# Reading a minibinder interface, one mutant at a time

The target is a helix-turn-helix transcriptional regulator from Rhodobacterales, possibly just one domain of it: MNTIDSVVGKRIRASRRALGMSQADLGRAIGVRFQQVQKYETGANRVSASRLWAIADVLGVDVTQFFDGIEPVVASGVGKDARTRDTMSYLSDSEKLELVELFSALPSSQRQAVLAIIRSMADSEAHAALAAVT

The starting design is a 90-residue minibinder with three helices: SILEVAISLLESLEDYAQALRSELARARRSGRSERDQRELEELIAKFERAAEQLQRRLQQGEISPESLARDIVEYEALKREASELMRRID

Co-folded model of the target and the binder:
């Protein structure tokens, strides 16, 4: 999911890696298993506000650093639309373009359902690809 | 984009290997069996080889949907192996 959670997760990862810390080191410091840290860093799990402060404290950074350059949807819609449009103009496949437009128009809960279906289909494709290789 | 997915996968492989290296260090300090330590070492090597191979293909511009699908399948299998091992050690 390419959201605020994803951006925050990437910044946590960048800050942790800059210190040479493993996900296990960070996990121990904040009381979670390293697999949970990986889910935070990839945006697969949302980080609660209290957890985010703990992470910032452990990493020695201001929690606001994880949000630098993130524009509120209301304040920055034009700029974000232009960037999204540039990415979409790179895609010449009309099917890909239509998918992005339809997905973007969905309410959040329906987007989650579509993602779950896509993940399930990707797992089936990965299994079939493995079987074809073996 | 496919390149963004490949870069994210590479980072995940590297981070997982580093986390397992931290677990290996703890296993050595706590006197875990040589079998447990060897299994951790072998698993770390699998993650590191997968990362090295993916990184090489990224540098050479040789990422395709097919190759990336195989990389993802391998990554998921390695994660399952790691989860099983960590459960036994815990």
């Amino acid at each position: 999911m390419n959201t605020i959670d994803s951006v925050v997760g990437k910044r946590i990862r960048a800050s942790r890696r800059a210190l040479g810390m493993s996900q296990a080191d960070l996990g121990r410091a904040i009381g979670v298993r390293f697999q949970q840290v990986q889910k935070y860093e990839t945006g697969a799990n949302r980080v609660s506000a209290s957890r985010l402060w703990a992470i910032a404290d452990v990493l020695g950074v201001d929690v606001t650093q994880f949000f630098d350059g993130i524009e509120p949807v209301v304040a920055s819609g034009v700029g974000k639309d232009a960037r999204t449009r540039d990415t979409m103009s790179y895609l010449s496949d009309s099917e890909k373009l239509e998918l992005v437009e339809l997905f973007s128009a969905l309410p959040s809960s329906q987007r989650q359902a579509v993602l779950a279906i896509i993940r399930s289909m990707a797992d089936s494709e990965a299994h079939a690809a493995l079987a074809a290789v073996t | 984009s496919i390149l963004e997915v490949a870069i994210s996968l590479l980072e995940s492989l590297e981070d997982y290997a580093q986390a397992l290296r931290s677990e290996l260090a703890r296993a050595r300090r706590s006197g875990r069996s040589e079998r447990d330590q060897r299994e951790l070492e072998e698993l770390i090597a699998k993650f590191e080889r997968a990362a090295e191979q993916l990184q090489r293909r990224l540098q050479q511009g040789e990422i395709s949907p097919e190759s990336l699908a195989r990389d993802i399948v391998e990554y998921e299998a390695l994660k399952r192996e790691a989860s099983e091992l960590m459960r036994r050690i815990d």

The site on the target spans a mostly helical stretch from Lys10 to Thr42 and a helical segment from Ser109 to Ser124, offering charged, polar and nonpolar side chains. All structures and outcomes here are computed by a model, so they forecast binding without measuring it.

Each mutant is built on the best design so far, the current lead, and compared with it. The first lead is the starting design, which the model cannot place reliably on the target.

## The binder's first and third helices

What does L20Y, in the binder's helix 1, do to the starting design? The mutant is less likely to bind, by the model, and is dropped. Tyrosine replaces a branched aliphatic side chain with a larger ring and a hydroxyl, but neither design docks convincingly, so contacts cannot explain the difference.

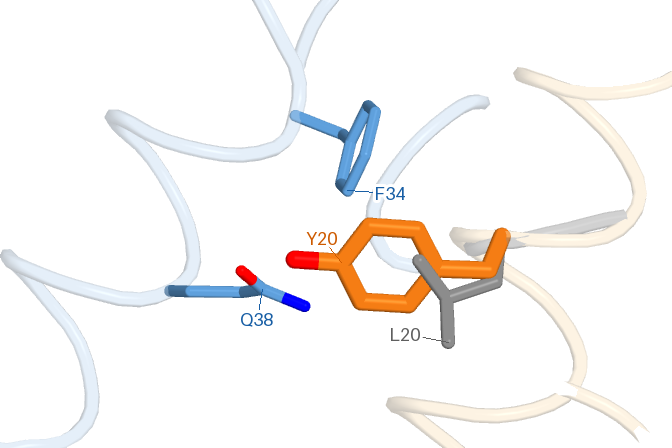
L20Y near the target's Phe34 and Gln38, with the old binder laid onto the new pose, the old side chain gray, the new one orange and target residues blue. Throughout, dashed lines are the polar contacts of just the one model drawn; some don't hold up in repeat predictions, and the text doesn't count them.

How does S12T, in the same helix, compare? The modelled interaction is essentially unchanged. Threonine keeps the hydroxyl and adds a methyl group, the binder's placement remains uncertain, and Ser12 stays.

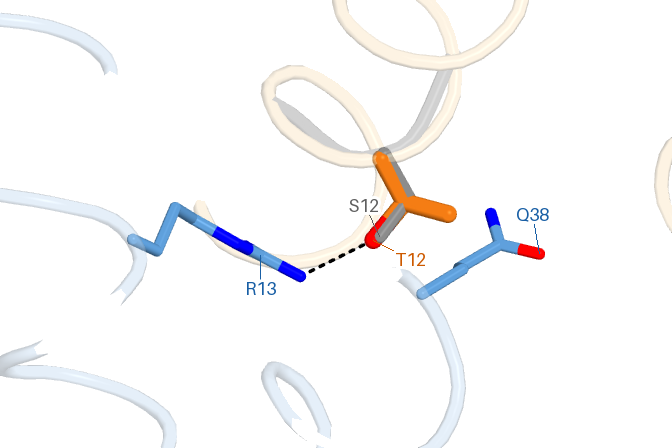
S12T beside the target's Arg13 and Gln38, with the old binder laid onto the new pose.

What about A82T, in helix 3? This mutant is predicted to bind better and becomes the current lead. The binder now has a well-defined pose, with Thr82 resting against the target's Phe34. Threonine's branched side chain offers more surface than alanine's, which probably helps it settle against the ring.

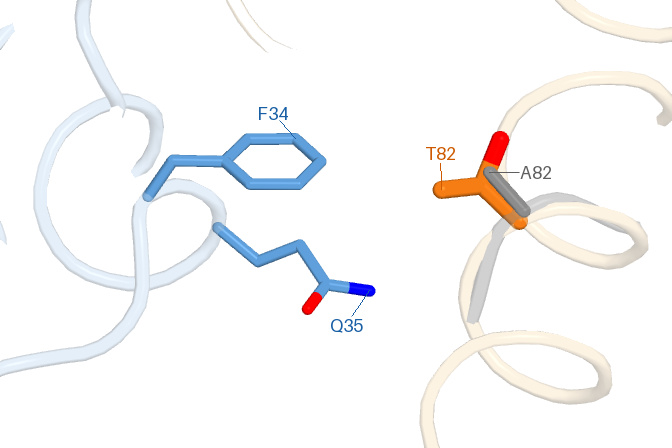
A82T with the target's Phe34 and Gln35, the old binder laid onto the new pose.

## The faces of the helices

What follows from E66K, K79E and T82R together in helix 3? The modelled interaction gets much weaker, and the lead stands. The binder's Glu66 and Lys79 have no lasting target contacts, whereas Thr82 leans on the target's Phe34. A long, charged arginine may fit poorly there and cost the binder its defined pose, though the two charge reversals could contribute.

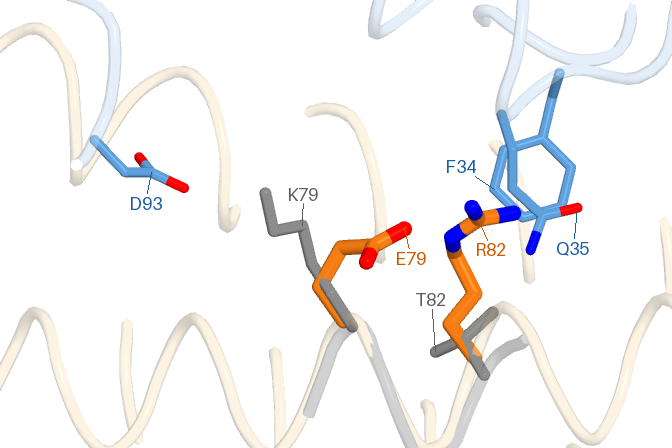
T82R and K79E with the target's Phe34, Gln35 and Asp93, the mutant laid onto the lead's pose.

How does helix 1 take L9F, E11M, S12N and A19E? By the model, the mutant is far less likely to bind, so it is discarded. In the lead, Leu9 has no regular target partner, Glu11 lies against the target's Arg17, Ser12 hydrogen-bonds to the target's Arg13, and Ala19 sits on the target's Phe34. The mutant has no dependable pose. Crowding a charged glutamate against that ring is a plausible cause, but no single substitution can be blamed.

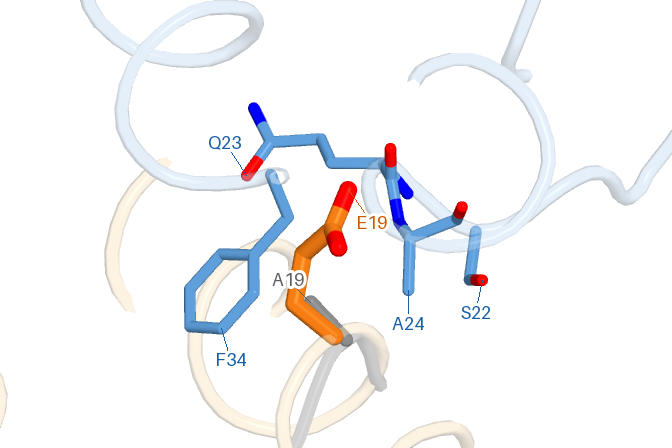
A19E among the target's Ser22, Gln23, Ala24 and Phe34, the mutant laid onto the lead's pose.

What happens with Y16W in helix 1, plus P65A and Y75F in helix 3? The combination is predicted to bind much worse and is set aside. The lead's Tyr16 nestles against the target's Phe34 and Gln38, its Tyr75 hydrogen-bonds to that same glutamine, and its Pro65 makes no consistent contact. The model can no longer place the mutant with confidence. Tryptophan may be too bulky for the tyrosine's space, although the three effects cannot be separated.

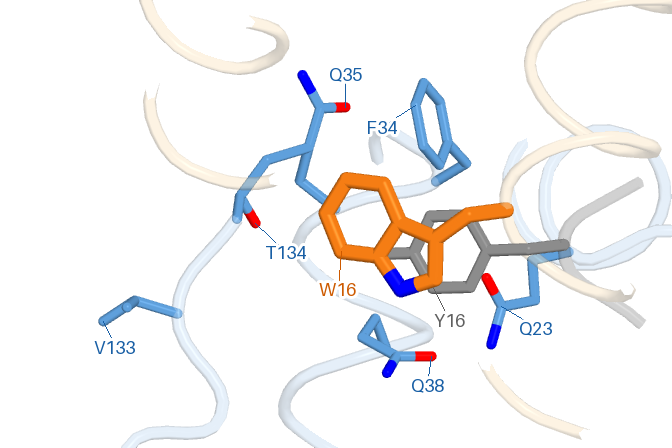
Y16W with target residues including Gln23, Phe34, Gln35 and Gln38.

And E23D in helix 1, combined with E66L and V73S in helix 3? The modelled interaction weakens sharply, leaving the lead in place. Of the three binder residues, only Glu23 has a steady contact, lying against the target's Phe34. Aspartate keeps the charge but is shorter and less favorable in a helix, which may help explain why the pose dissolves. The other substitutions could also disturb the binder's fold.

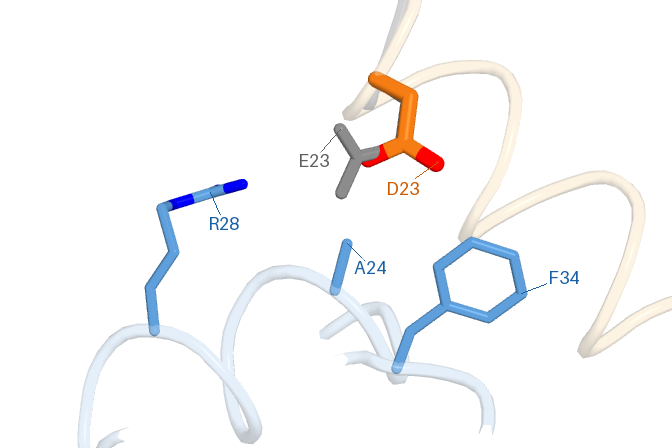
E23D near the target's Ala24, Arg28 and Phe34, the mutant laid onto the lead's pose.

## The polar edges

What does E11F do alone in helix 1? The mutant is predicted to bind worse and is not kept. The binder's Glu11 rests against the target's Arg17, while with phenylalanine no reliable pose emerges. A broad, rigid ring may be the wrong shape for this spot.

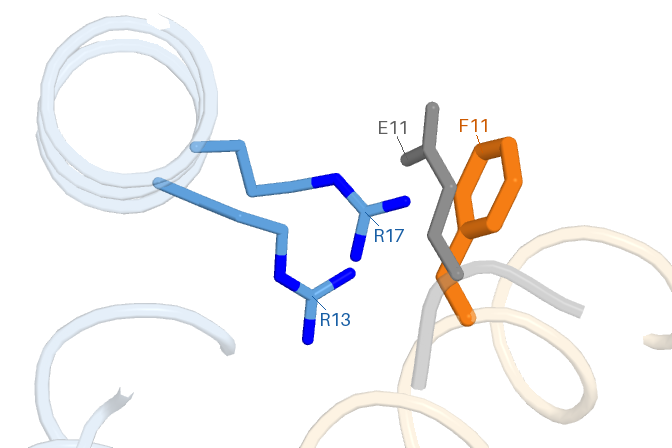
E11F beside the target's Arg13 and Arg17.

How does S83D, in helix 3, fare? By the model, it is about as likely to bind as the lead, which keeps its serine. Ser83 only grazes the target's Gln35, whereas Asp83 forms a hydrogen bond with it. An exposed hydrogen bond competes with water, which may be why it brings no clear gain.

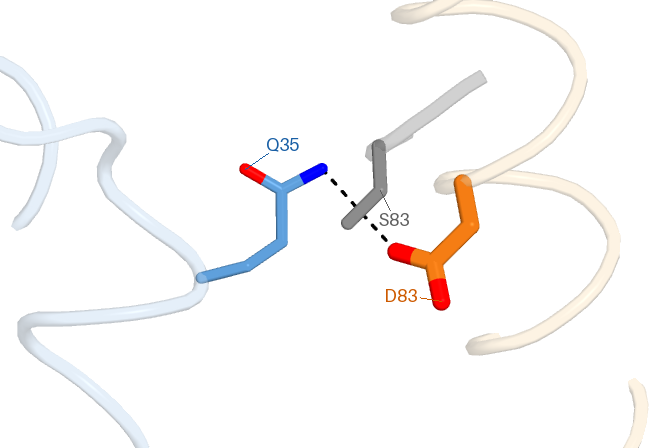
S83D next to the target's Gln35.

What comes of S8E, early in helix 1? The modelled interaction gets stronger, and this mutant takes over as the current lead. Ser8 brushes the target's Arg13, and Glu8 makes similarly light contact with the target's Lys10 and Arg13. Meanwhile the binder's Glu11 gives up its packing on the target's Arg17 and forms a salt bridge with Arg13. The benefit probably reflects a better charge match across this basic patch.

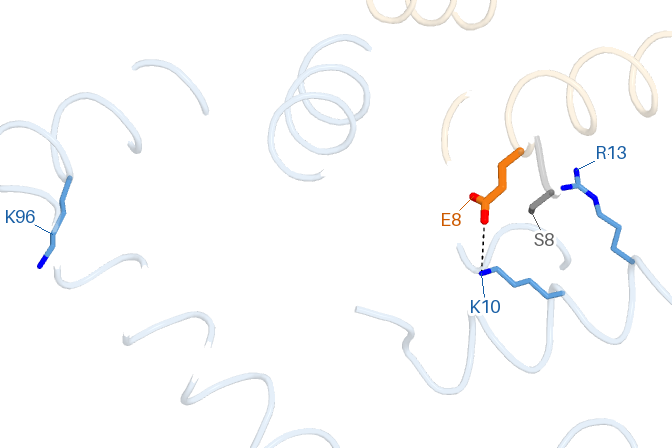
S8E with the target's Lys10, Arg13 and Lys96.

What is the effect of V5A in helix 1, R32E in a loop, and S83D and R87D in helix 3? The mutant is more likely to bind, by the model, and all four substitutions are carried forward. Where Val5 packs against the target's Ala116, Ala5 just skims the target's Ser120. Binder position 32 has no stable contact either way, and Asp83 again hydrogen-bonds to the target's Gln35.

At binder position 87, an arginine lingering near the target's Arg33 becomes an aspartate that forms a salt bridge with it. Turning like charges into opposite ones is an appealing explanation, especially as S83D does little alone, but R87D is not tested by itself.

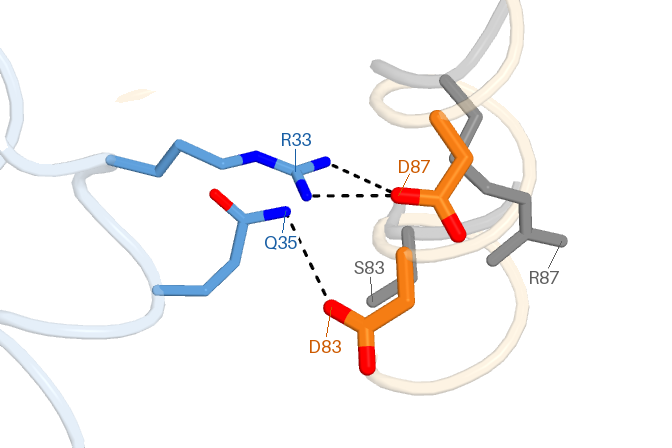
S83D and R87D with the target's Arg33 and Gln35.

What if E8S, T82A, D83S and D87R restore four starting residues? The mutant is predicted to bind far worse, so the lead keeps all four of its own. The pose shifts, and the salt bridge that Glu8 now makes with the target's Lys10 vanishes, leaving Ser8 faintly touching the target's Arg13. Thr82's packing on the target's Phe34 and Asp83's hydrogen bond to the target's Gln35 give way to glancing contacts with that glutamine. Arg87 loses hold of the target's Arg33. These residues appear to matter as a group, since V5A and R32E, still present, do not sustain the gain.

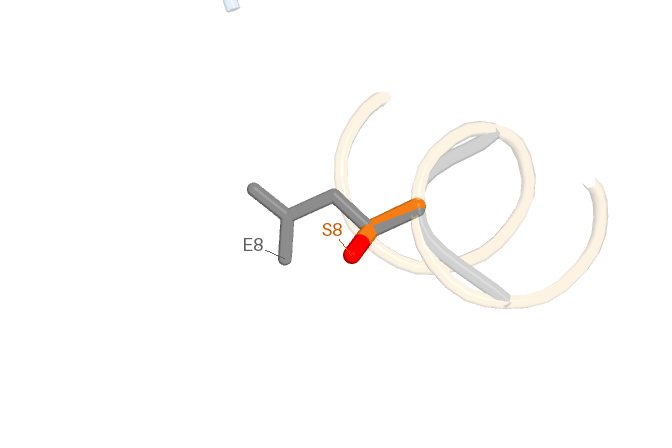
E8S with the old binder laid onto the new pose and no target residue close enough to draw.

Does D90Q, at the binder's C-terminus, make a difference? The modelled interaction holds about steady, and Asp90 remains. Its salt bridge with the target's Arg33 dwindles to a slight touch with glutamine. The binder's Asp87 may already supply the charge that this arginine needs.

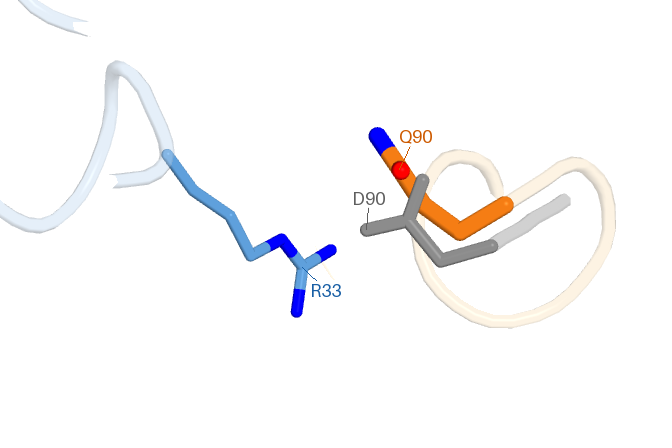
D90Q near the target's Arg33.

## Helix 1 and the surrounding surface

How does A19K, midway along helix 1, turn out? The mutant is much less likely to bind, by the model, and is rejected. Ala19 tucks against the target's Phe34, and lysine alone is enough to abolish the defined pose. The earlier mutant carrying glutamate here also loses its pose, suggesting too little room for a long, charged side chain of either sign.

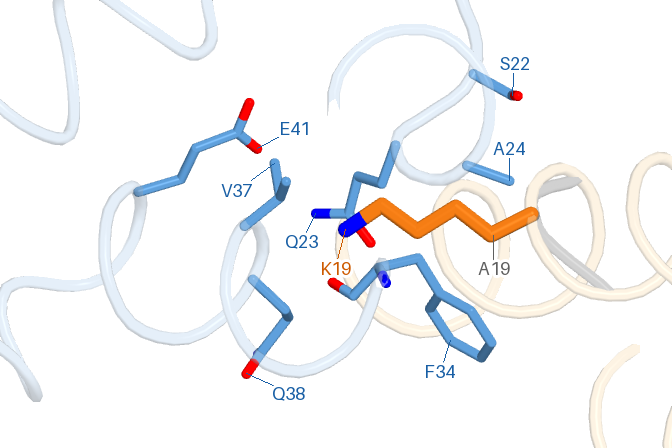
A19K among target residues including Gln23, Phe34, Val37 and Gln38, the mutant laid onto the lead's pose.

What does E11I do in helix 1? It strengthens the modelled interaction and gives the next lead. By now Glu11 only brushes the target's Arg13 and Arg17, whereas Ile11 packs against Arg13. The pose adjusts, with the binder's Ser12 gaining a hydrogen bond to the target's Gln38 and its Asp15 losing a salt bridge to Arg13.

Arginine has a nonpolar stem, which compact isoleucine may fit better than phenylalanine does. That comparison is tentative, because E11F is made on an earlier lead.

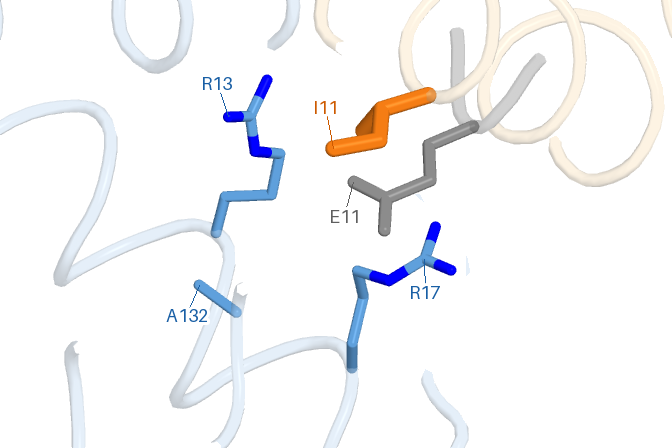
E11I with the target's Arg13, Arg17 and Ala132.

What about E52S, in helix 2? The mutant is predicted to bind about equally well and is not adopted. Neither side chain engages the target consistently. The pose nevertheless moves, bringing the binder's Leu3 and Ile7 onto the target's Lys96 and Val100, respectively, while the binder's Glu14 loses a salt bridge with the target's Arg17. These changes may offset one another.

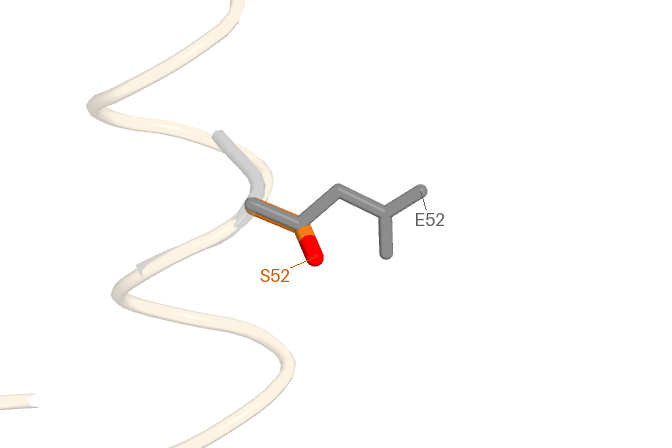
E52S with the old binder laid onto the new pose and no target residue within drawing range.

How do R26E in helix 1 and V73I and Y75F in helix 3 work out? The mutant is predicted to bind better and becomes the current lead. Arg26 presses against the target's like-charged Arg28, while Glu26 has no steady partner, so any benefit there probably comes from relieving repulsion. Ile73 reaches the target's Gln110, where valine has no lasting contact. Phe75 lacks tyrosine's hydrogen bond to the target's Gln38 and only skims it.

The pose shifts too, costing the binder's Glu14 its salt bridge with the target's Arg17 and the binder's Met86 its packing on the target's Phe34. The gain belongs to the set, but it shows that Tyr75's hydroxyl is dispensable in this setting.

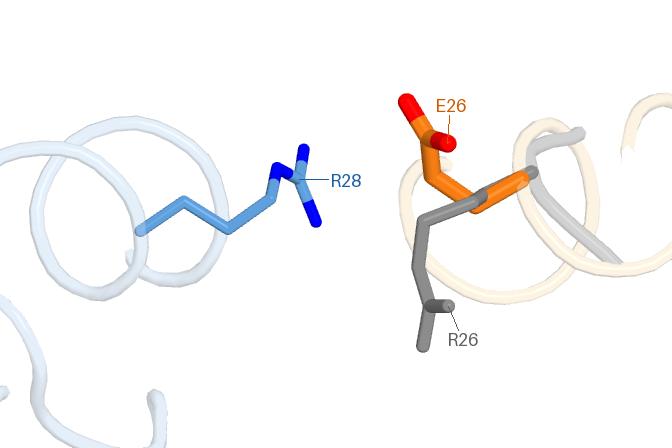
R26E beside the target's Arg28, with the old binder laid onto the new pose.

What happens with S1T at the N-terminus, A5Y and D15R in helix 1, and R80T in helix 3? The modelled interaction becomes far weaker, and the lead is retained. Ser1 lightly touches the target's Ser120, Asp123 and Ser124, while Ala5 and Arg80 have no regular contacts. Asp15, though near the target's like-charged Glu41, forms salt bridges with the target's Arg16 and Arg17 and packs against its Gln23. An arginine facing those arginines is the likeliest reason the pose is lost, though the other substitutions may share responsibility.

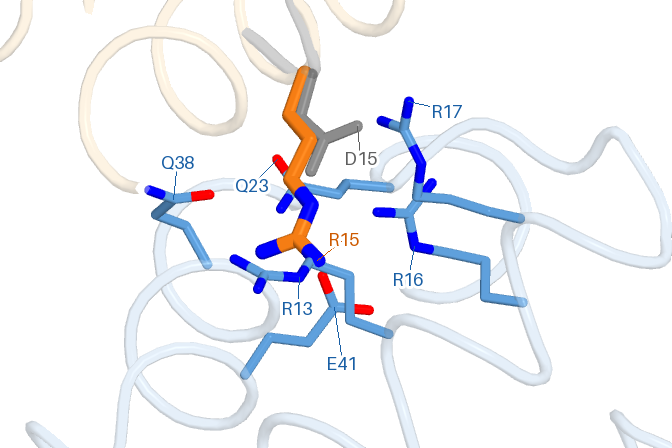
D15R among target residues including Arg13, Arg16, Arg17 and Glu41, the mutant laid onto the lead's pose.

How does D90Q fare on this lead? By the model, binding is about as likely as before, and the aspartate stays. In this pose neither Asp90 nor Gln90 keeps contact with the target, consistent with a binder terminus that contributes little.

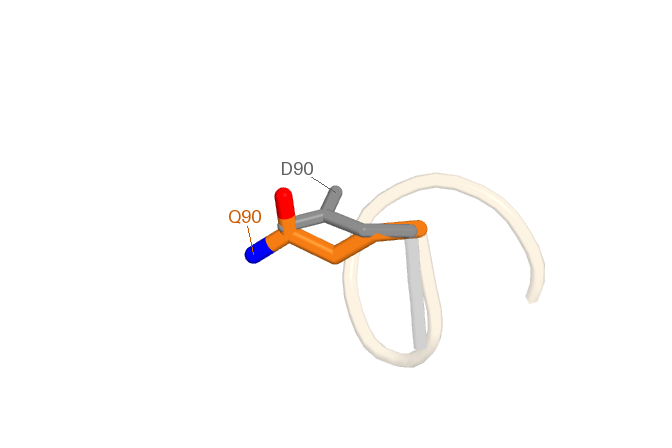
D90Q, with no target residue near enough to be shown.

## The whole interface

The best design carries V5A, S8E, E11I, R26E, R32E, V73I, Y75F, A82T, S83D and R87D. It has a confident modelled interface and is predicted to bind far better than the starting design: SILEAAIELLISLEDYAQALRSELAEARRSGESERDQRELEELIAKFERAAEQLQRRLQQGEISPESLARDIIEFEALKRETDELMDRID

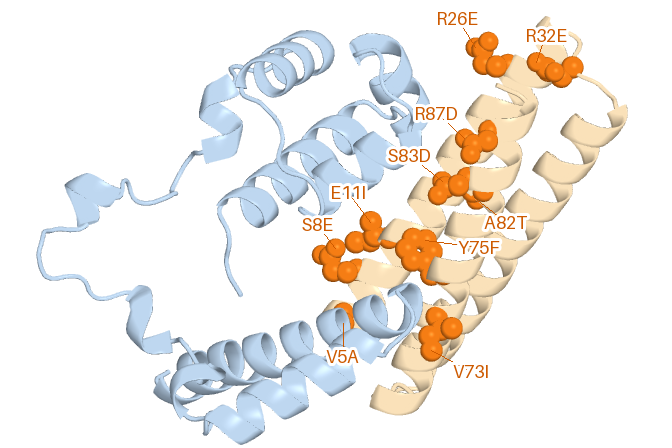
The final complex, with the target pale blue, the binder pale orange and side chains that differ from the start as orange spheres.

The predictions favor a close fit around the target's Phe34, supplied by the binder's Tyr16, Ala19, Leu20, Glu23 and Thr82. The clearest evidence supports a small side chain at position 19 and threonine over alanine at 82. Mutants with long, charged residues at either position fare much worse in the model, and larger rings at 16 or 20 also accompany losses.

Around that center, the predictions favor acidic binder residues facing the target's arginines: Glu8 with Arg13, Asp15 with Arg16 and Arg17, Glu23 with Arg28, and Asp87 with Arg33. Arginine at binder positions 15, 26 and 87 looks best avoided, although that evidence comes from combined substitutions. Binder position 11 does best with isoleucine, branched and nonpolar, and poorly with phenylalanine.

The binder's Ser12 and Asp83 add hydrogen bonds to the target's Gln38 and Gln35, while its Pro65, Ile72, Ile73 and Glu76 lie along the target's helix from Ser109 to Met121. The individual worth of these contacts is less certain, and binder positions 52 and 90 tolerate the neutral polar replacements tried. Above all, the predictions favor snug packing on the target's Phe34, bordered by charges that complement its basic surface.